Q: What are the two sequences?

A: The target is the DNA repair protein RecO, from the Patescibacteria group, possibly just one domain of it: MVERSFICQAVVLKRTSIGETDRVVTLLSQEYGKFAAVAKGVRKLSSTKRALIEPGNIIKAYCVKTKSWPLLTQASLVDDTAHARESLSQIKQLHQLLEILDQLFVELELDRELFNLILTTRSLILDQRSSISFIRQHLEQIIASLGYQSATQAGFENLTDYITSLTNRKIHSFEYLTPKA

The starting design is a 92-residue minibinder: DEDDFTPAEIDFFLAILYLEYSIEEDDPDLADEFYDFIESGDYDEERFEDIRDRLTPAQRRLLDKIRNFIRGRSQASVRRLFDRILRFLRRQ

Structure prediction before any mutation:
Amino acid sequence: MVERSFICQAVVLKRTSIGETDRVVTLLSQEYGKFAAVAKGVRKLSSTKRALIEPGNIIKAYCVKTKSWPLLTQASLVDDTAHARESLSQIKQLHQLLEILDQLFVELELDRELFNLILTTRSLILDQRSSISFIRQHLEQIIASLGYQSATQAGFENLTDYITSLTNRKIHSFEYLTPKA
Amino acid sequence: DEDDFTPAEIDFFLAILYLEYSIEEDDPDLADEFYDFIESGDYDEERFEDIRDRLTPAQRRLLDKIRNFIRGRSQASVRRLFDRILRFLRRQ
């Protein structure tokens, strides 16, 4: 039998309800890129881990890939966003990052440097000492690693508008990662 | 709306997914046969009974939920639903 079970470290990009108790969890991993998995009955997870699949968390995801769709069978927390949730500005910046990642990435393995850059960019947002300009610079490096021009070189000040132009898909977050002049 | 699913439609998909996972643990070849049957769009009652005979009681309950959902609906509409749910998940 070919192995269908796999484990990966991933950033939780978003969570969508399906049915009454189940979730679709969109994950960004080095090994598999962006993929979605069904998480059965989140209420059956332990109460201390009810926020395991919160957007922005880094988790160790235990998955089974059936022919129908991958299942997230277990998860453990690697790093949460609890401290950033006390700052509205950081929460908004985090959500903009997650939506950008969701739009730009597909189910394709990432090189280690790109995945580490993504994790670093997330950490800079969570670190209240980092400037918007510095965070934006790291996000521009992610975009460049995918082969795109920077937003500025393409004639955009606003990342939301730029990513929309690249993907032809609307980004719903407001613009939080543009340095003020 | 293409992405607007009823609870019954979601339960149908989840039953397929969970049954496939459960069968896979015991008999990977049967899991593949089950998936191929669902994907075929040709939901013959004799094929349901053939598969059912090879399942555990718990797996049979999931299969029966799937069969009951398909009854009373056209096979084409069920196949289109399955494809719609997969397209939705791919966009996630």
């Amino acid at each position: 039998m070919v192995e269908r079970s796999f484990i990966c470290q991933a950033v939780v990009l978003k969570r969508t309800s399906i049915g009454e108790t189940d979730r679709v969890v969109t994950l960004l991993s080095q090994e598999y890129g962006k993929f979605a998995a069904v998480a059965k009955g989140v209420r059956k997870l332990s109460s201390t881990k009810r926020a395991l699949i919160e957007p922005g968390n880094i988790i160790k995801a235990y998955c089974v890939k059936t022919k129908s769709w991958p299942l997230l069978t277990q998860a453990s927390l690697v790093d949460d966003t609890a401290h950033a949730r006390e700052s509205l500005s950081q929460i908004k910046q985090l959500h903009q990052l997650l939506e950008i990642l969701d739009q730009l990435f597909v189910e394709l393995e990432l090189d280690r440097e790109l995945f580490n850059l993504i994790l670093t960019t997330r950490s800079l947002i969570l670190d209240q000492r980092s400037s918007i300009s510095f965070i934006r610079q790291h996000l521009e490096q992610i975009i460049a690693s995918l082969g795109y021009q920077s937003a500025t070189q393409a004639g955009f000040e606003n990342l939301t508008d730029y990513i929309t132009s690249l993907t032809n898909r609307k980004i719903h977050s407001f613009e939080y990662l543009t340095p003020k002049a | 709306d293409e992405d607007d699913f009823t609870p019954a439609e979601i339960d149908f998909f989840l039953a397929i997914l969970y049954l496939e996972y459960s069968i896979e643990e015991d008999d990977p070849d049967l899991a593949d046969e089950f998936y191929d049957f669902i994907e075929s769009g040709d939901y013959d009652e004799e094929r349901f009974e053939d598969i059912r005979d090879r399942l555990t009681p718990a797996q049979r309950r999931l299969l029966d939920k799937i069969r009951n959902f398909i009854r009373g609906r056209s096979q084409a509409s069920v196949r289109r639903l399955f494809d719609r749910i997969l397209r939705f998940l791919r966009r996630q």

Q: Where does the binder sit?

A: Its helices 1, 2 and 5 face target strands carrying T16, I18, D22, V24, V38, V64 and L71, and a target loop from T66 to W69, with the target's R4 nearby. Every structure and outcome here is computed, not measured: each effect comes from comparing predicted interfaces.

Q: What does D29A, in the binder's helix 2, do?

A: Predicted affinity is essentially unchanged. Neither aspartate nor alanine keeps steady contact with the target, so the starting design remains the running best.

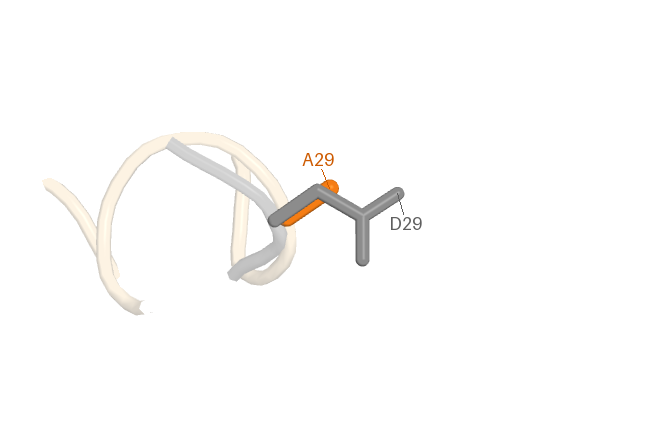
D29A, with the old side chain gray and the new one orange; target residues, blue in these close-ups, are too distant to appear. In every panel, a dashed line is a polar contact in that particular model; the text counts only contacts that most of the models share.

Q: And L14N/Y35A, in helices 1 and 2?

A: That is a large predicted loss. Binder L14 lies against target D22, and binder Y35 against target K67 and S68, but the mutant has no reliable placement. Both swaps remove nonpolar surface, and either could be responsible.

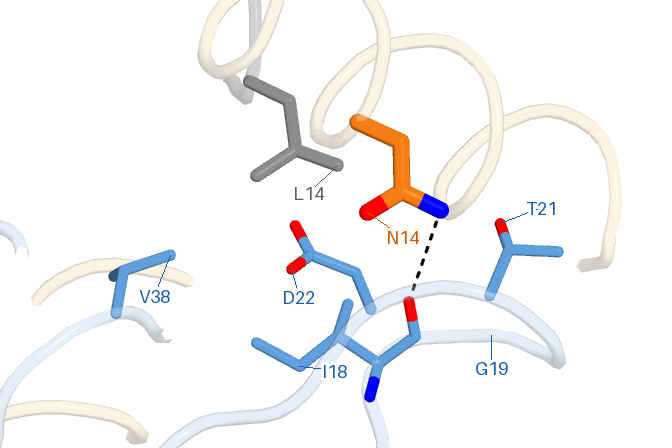
L14N beside target I18, G19, D22 and V38.

Q: What about Y35R alone?

A: It is expected to be a weaker binder. The ring resting on target K67 and S68 is gone, and the binding pose becomes uncertain. A flexible, positive arginine probably makes a poor substitute next to a lysine.

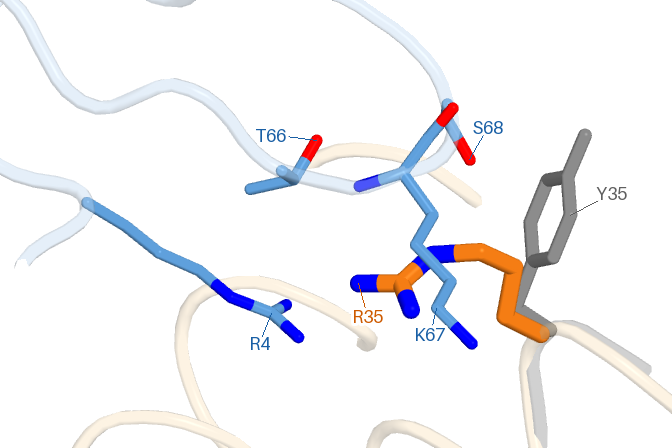
Y35R, overlaid on the earlier design's pose, near target K67 and S68.

Q: How does I16V/E24R, both in helix 1, fare?

A: Predicted affinity decreases sharply. Binder I16 only grazes target S68, while binder E24 forms a salt bridge with target R4. The mutant cannot be placed with confidence. Two facing arginines may repel, though the swaps are not separated here.

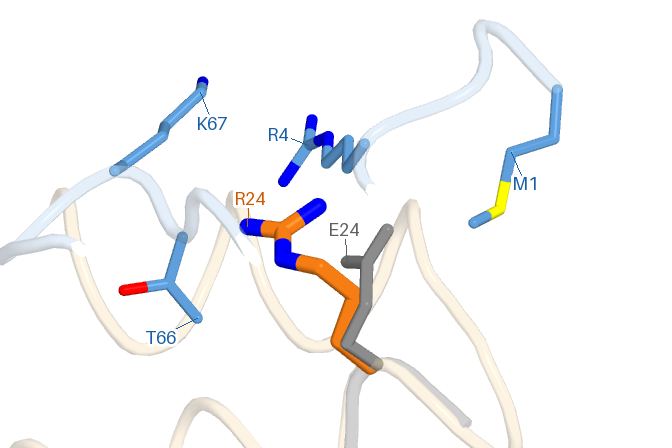
E24R, overlaid on the earlier design's pose, near target M1, R4 and K67.

Q: What happens with I38M/F88W, in helices 2 and 5?

A: It is predicted to bind more tightly. Binder position 38 has no lasting target contact with either residue. F88 just brushes target T16, whereas the larger tryptophan settles against T16 and V24. That extra coverage is the likelier cause, but both swaps go into the new running best.

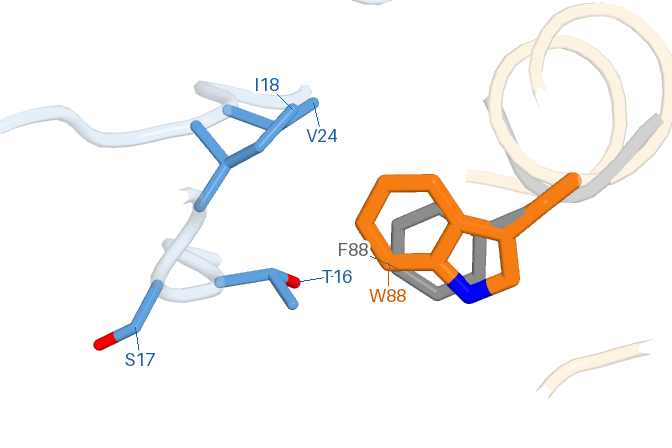
F88W beside target T16, I18 and V24.

Q: And L14A/Q92L, in helix 1 and at the C-terminus?

A: The mutant is predicted to bind much more weakly. In the running best, L14 lightly touches target I18, G19, D22 and V38, and Q92 rests on target V24 while its backbone hydrogen-bonds to T26. No dependable pose emerges, so neither the smaller alanine nor the nonpolar leucine can be singled out.

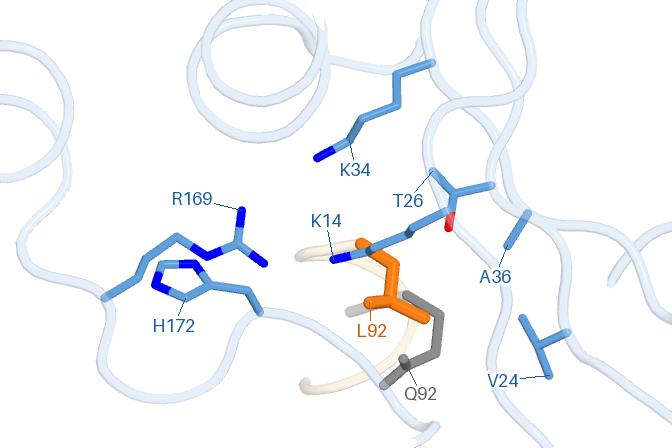
Q92L near target K14, V24 and T26.

Q: What does S74G, in a binder loop, do?

A: It brings a large predicted loss. Neither residue holds a target contact, so the interface offers no explanation. Glycine might loosen the binder's own fold, but that is a guess.

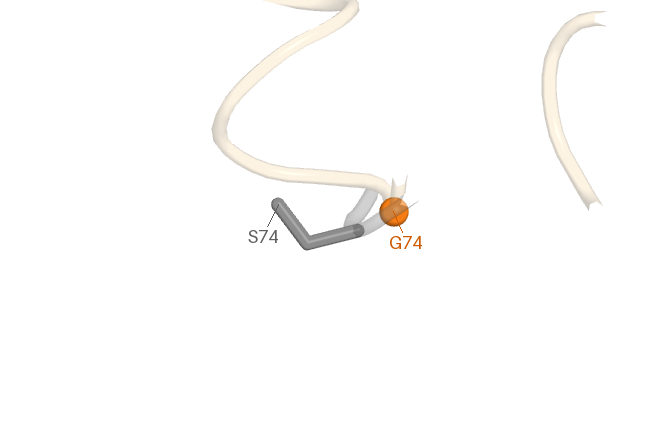
S74G, with no target residue close enough to draw.

Q: How about Y35K/L89A, in helices 2 and 5?

A: Expect a far weaker binder, by the prediction. Y35 covers target K67 and S68, and L89 covers target V24 and W69; with both replaced, the pose is unresolved. Lysine may repeat arginine's trouble at 35, and alanine offers much less hydrophobic surface than leucine.

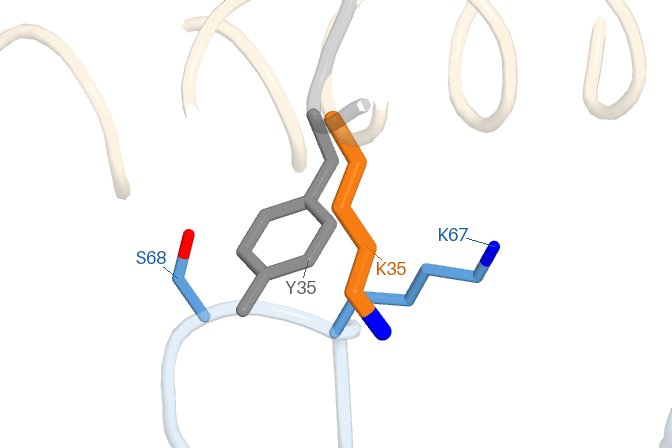
Y35K, overlaid on the earlier design's pose, beside target K67 and S68.

Q: And P28S, in helix 2?

A: Predicted affinity holds about level, and the running best stays. Proline leans on target M1, while serine only skims R4. The salt bridge from binder D32 to target K67 also drops out, suggesting that neither lost contact is essential.

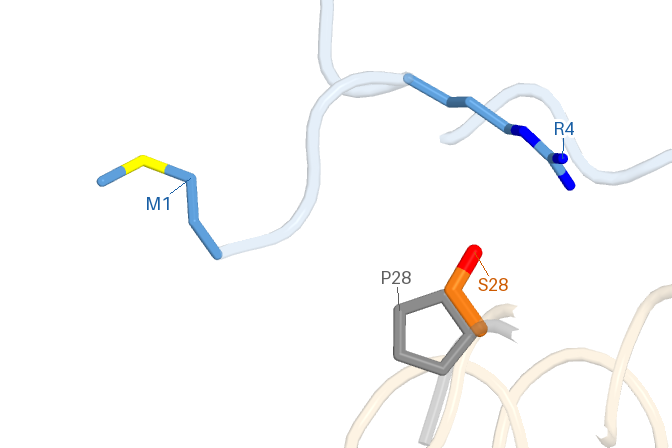
P28S near target M1 and R4.

Q: What comes of L17P/L86R, in helices 1 and 5?

A: Predicted affinity decreases steeply. Binder L17 sits among target V38, W69 and L71, and proline keeps only the latter two. L86 barely reaches S68 and W69, while arginine lies against W69. Binder F13 gains contacts, but Y18 loses its hydrogen bond to target D22 and its contact with V38, and R90 leaves W69. Proline may distort helix 1, although arginine could share the blame.

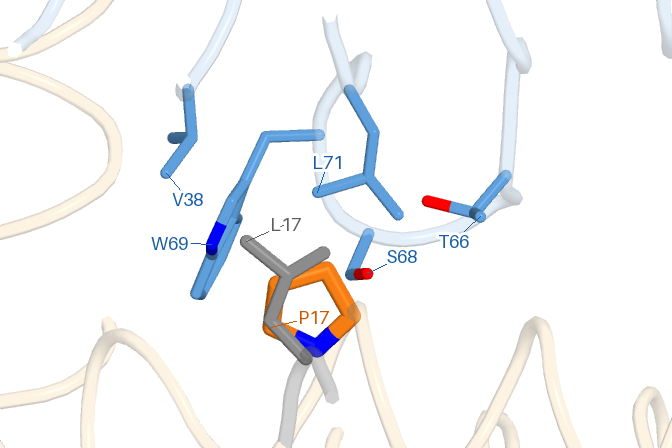
L17P among target V38, W69 and L71.

Q: What about W88Y, in helix 5?

A: This mutant is predicted to bind more weakly. Tryptophan spans target T16 and V24, but tyrosine, like the original phenylalanine, hardly meets T16. A single ring seems too small to cover this patch.

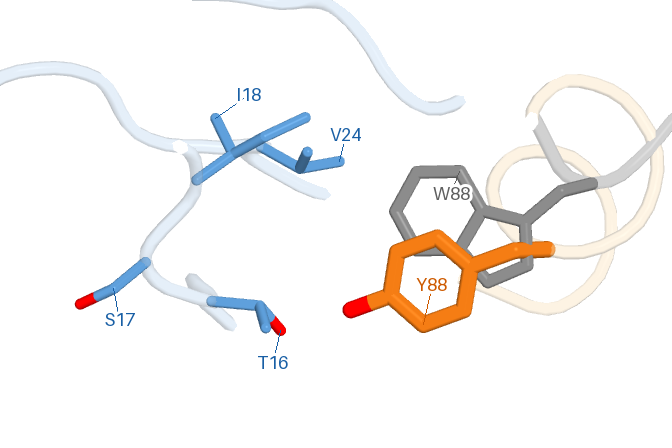
W88Y beside target T16, I18 and V24.

Q: And E20D/Y21F, neighbors in helix 1?

A: The result is a predicted loss. Binder E20 lies along target T66 and K67, hydrogen-bonding to the backbone of K67 and S68 and to the S68 side chain. The shorter aspartate keeps only the K67 bond. Phenylalanine retains tyrosine's contacts with target V64, T66, L71 and T73. Lost reach at 20 is thus the likelier cause, though binder D36 also loses a salt bridge to K67.

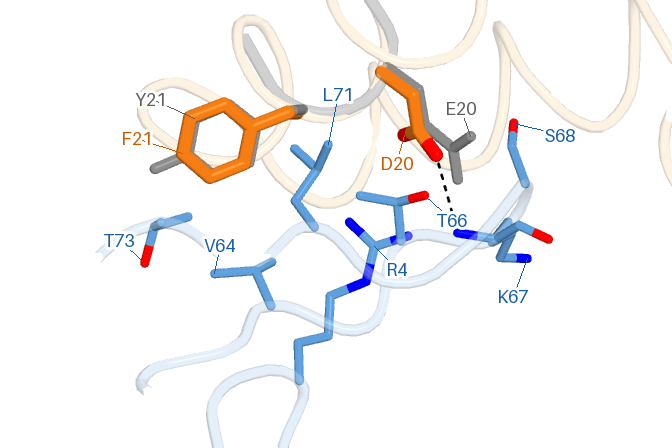
E20D/Y21F beside target V64, T66, K67, S68, L71 and T73.

Q: How does I16V/L86Q, in helices 1 and 5, fare?

A: It is expected to be a stronger binder, and becomes the running best. Valine grazes target S68 just as isoleucine does. Glutamine turns a marginal contact into a hydrogen bond to the S68 backbone plus packing against W69, and binder L17 now reaches S68 too. An amide plausibly suits this exposed backbone, though the swaps arrive together. Valine's presence here also points to E24R as the problem in I16V/E24R.

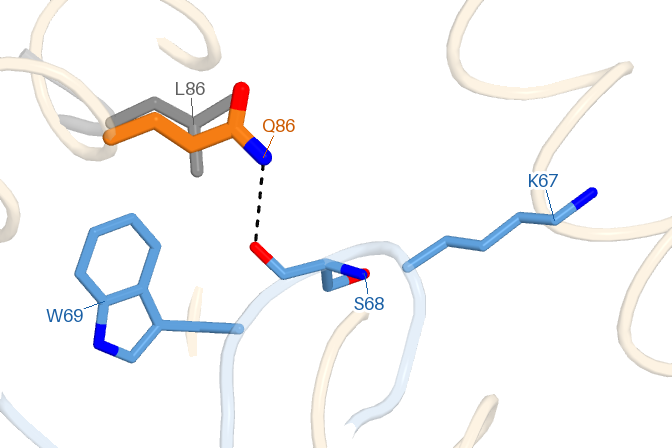
L86Q beside target K67, S68 and W69.

Q: What does E24Y/L89A, in helices 1 and 5, do?

A: It gives a large predicted loss. Tyrosine trades the salt bridge with target R4 for packing there and a hydrogen bond to the V2 backbone. Alanine still touches target W69, adding a backbone hydrogen bond, but gives up V24. Binder F13 and L17 pick up contacts on the target loop, yet L17 leaves S68 and W69, and E20 loses its bond to the S68 backbone. The hold on that loop appears to shift.

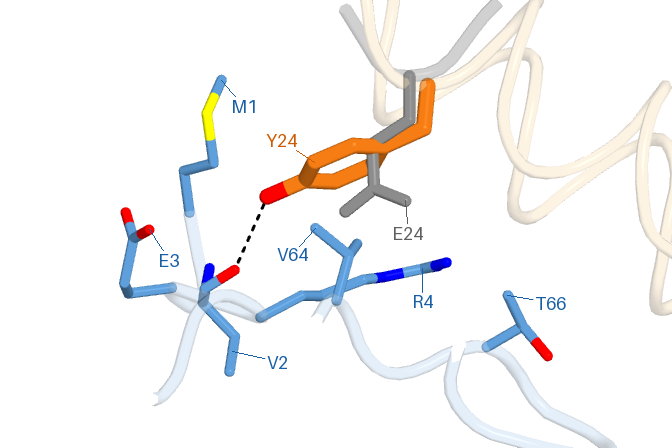
E24Y near target M1, V2, R4 and V64.

Q: And E24Y/Q92W, in helix 1 and at the C-terminus?

A: Predicted affinity decreases. Tyrosine rests on target R4 and V64, without the salt bridge. W92 covers target T16 and V24 but lacks glutamine's backbone bond to T26, and binder W88 loses those same two residues, even as F13 gains W69. The tryptophans may compete for one patch, though tyrosine's share is unknown.

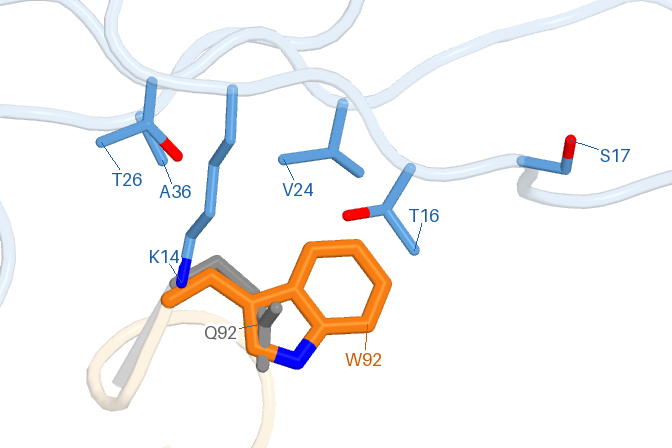
Q92W near target T16, V24 and T26.

Q: What about E24L, in helix 1?

A: That is a predicted gain, making it the running best. Leucine gives up the salt bridge and nestles against target M1 and R4. The salt bridge is evidently dispensable in the model, and a compact nonpolar side chain may suit methionine and arginine's carbon stem.

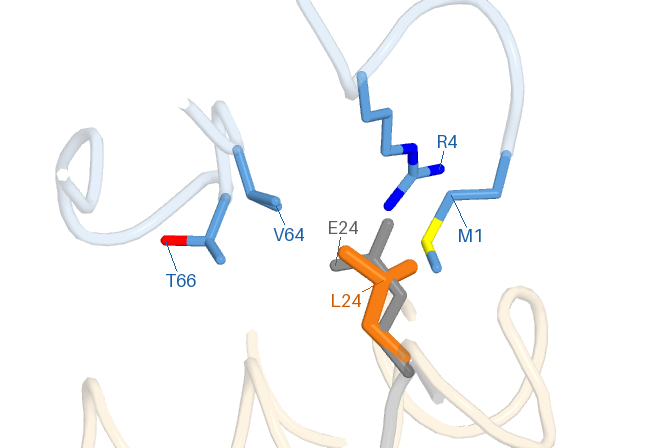
E24L near target M1, R4, V64 and T66.

Q: Which design is best overall?

A: The one carrying I16V/E24L/I38M/L86Q/F88W, which has a confidently modelled interface and is predicted to bind far more tightly than the start: DEDDFTPAEIDFFLAVLYLEYSILEDDPDLADEFYDFMESGDYDEERFEDIRDRLTPAQRRLLDKIRNFIRGRSQASVRRLFDRIQRWLRRQ

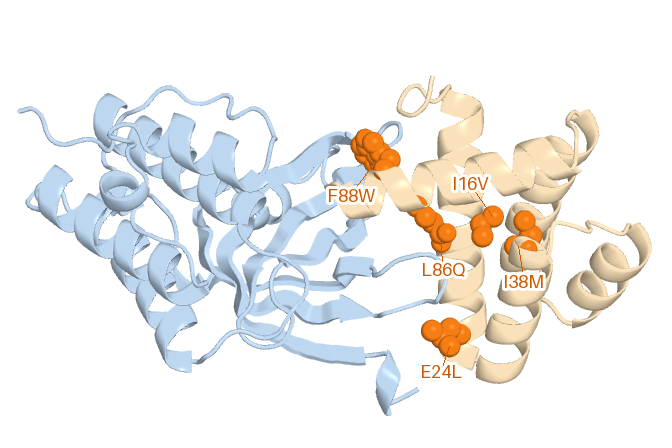
The final complex, with the target pale blue, the binder pale orange and the changed side chains as orange spheres.

Q: What does this target want from a binder?

A: The predictions favor a hydrophobic center, with binder L17, Y18, Y21 and L89 covering target V24, V38, V64, W69 and L71, and Y18 also bonding to D22. Around target K67 and S68, they favor tyrosine at 35 and polar side chains long enough to reach the backbone, as in E20 and Q86. At the edges, they favor leucine at 24 against target M1 and R4, tryptophan at 88 over T16 and V24, and the original Q92 beside T26.

They disfavor arginine at 35, a single ring at 88 and glycine at 74. On weaker evidence from paired swaps, they also argue against proline at 17, smaller side chains at 14, 20 or 89, arginine or tyrosine at 24, lysine at 35, and leucine or tryptophan at 92.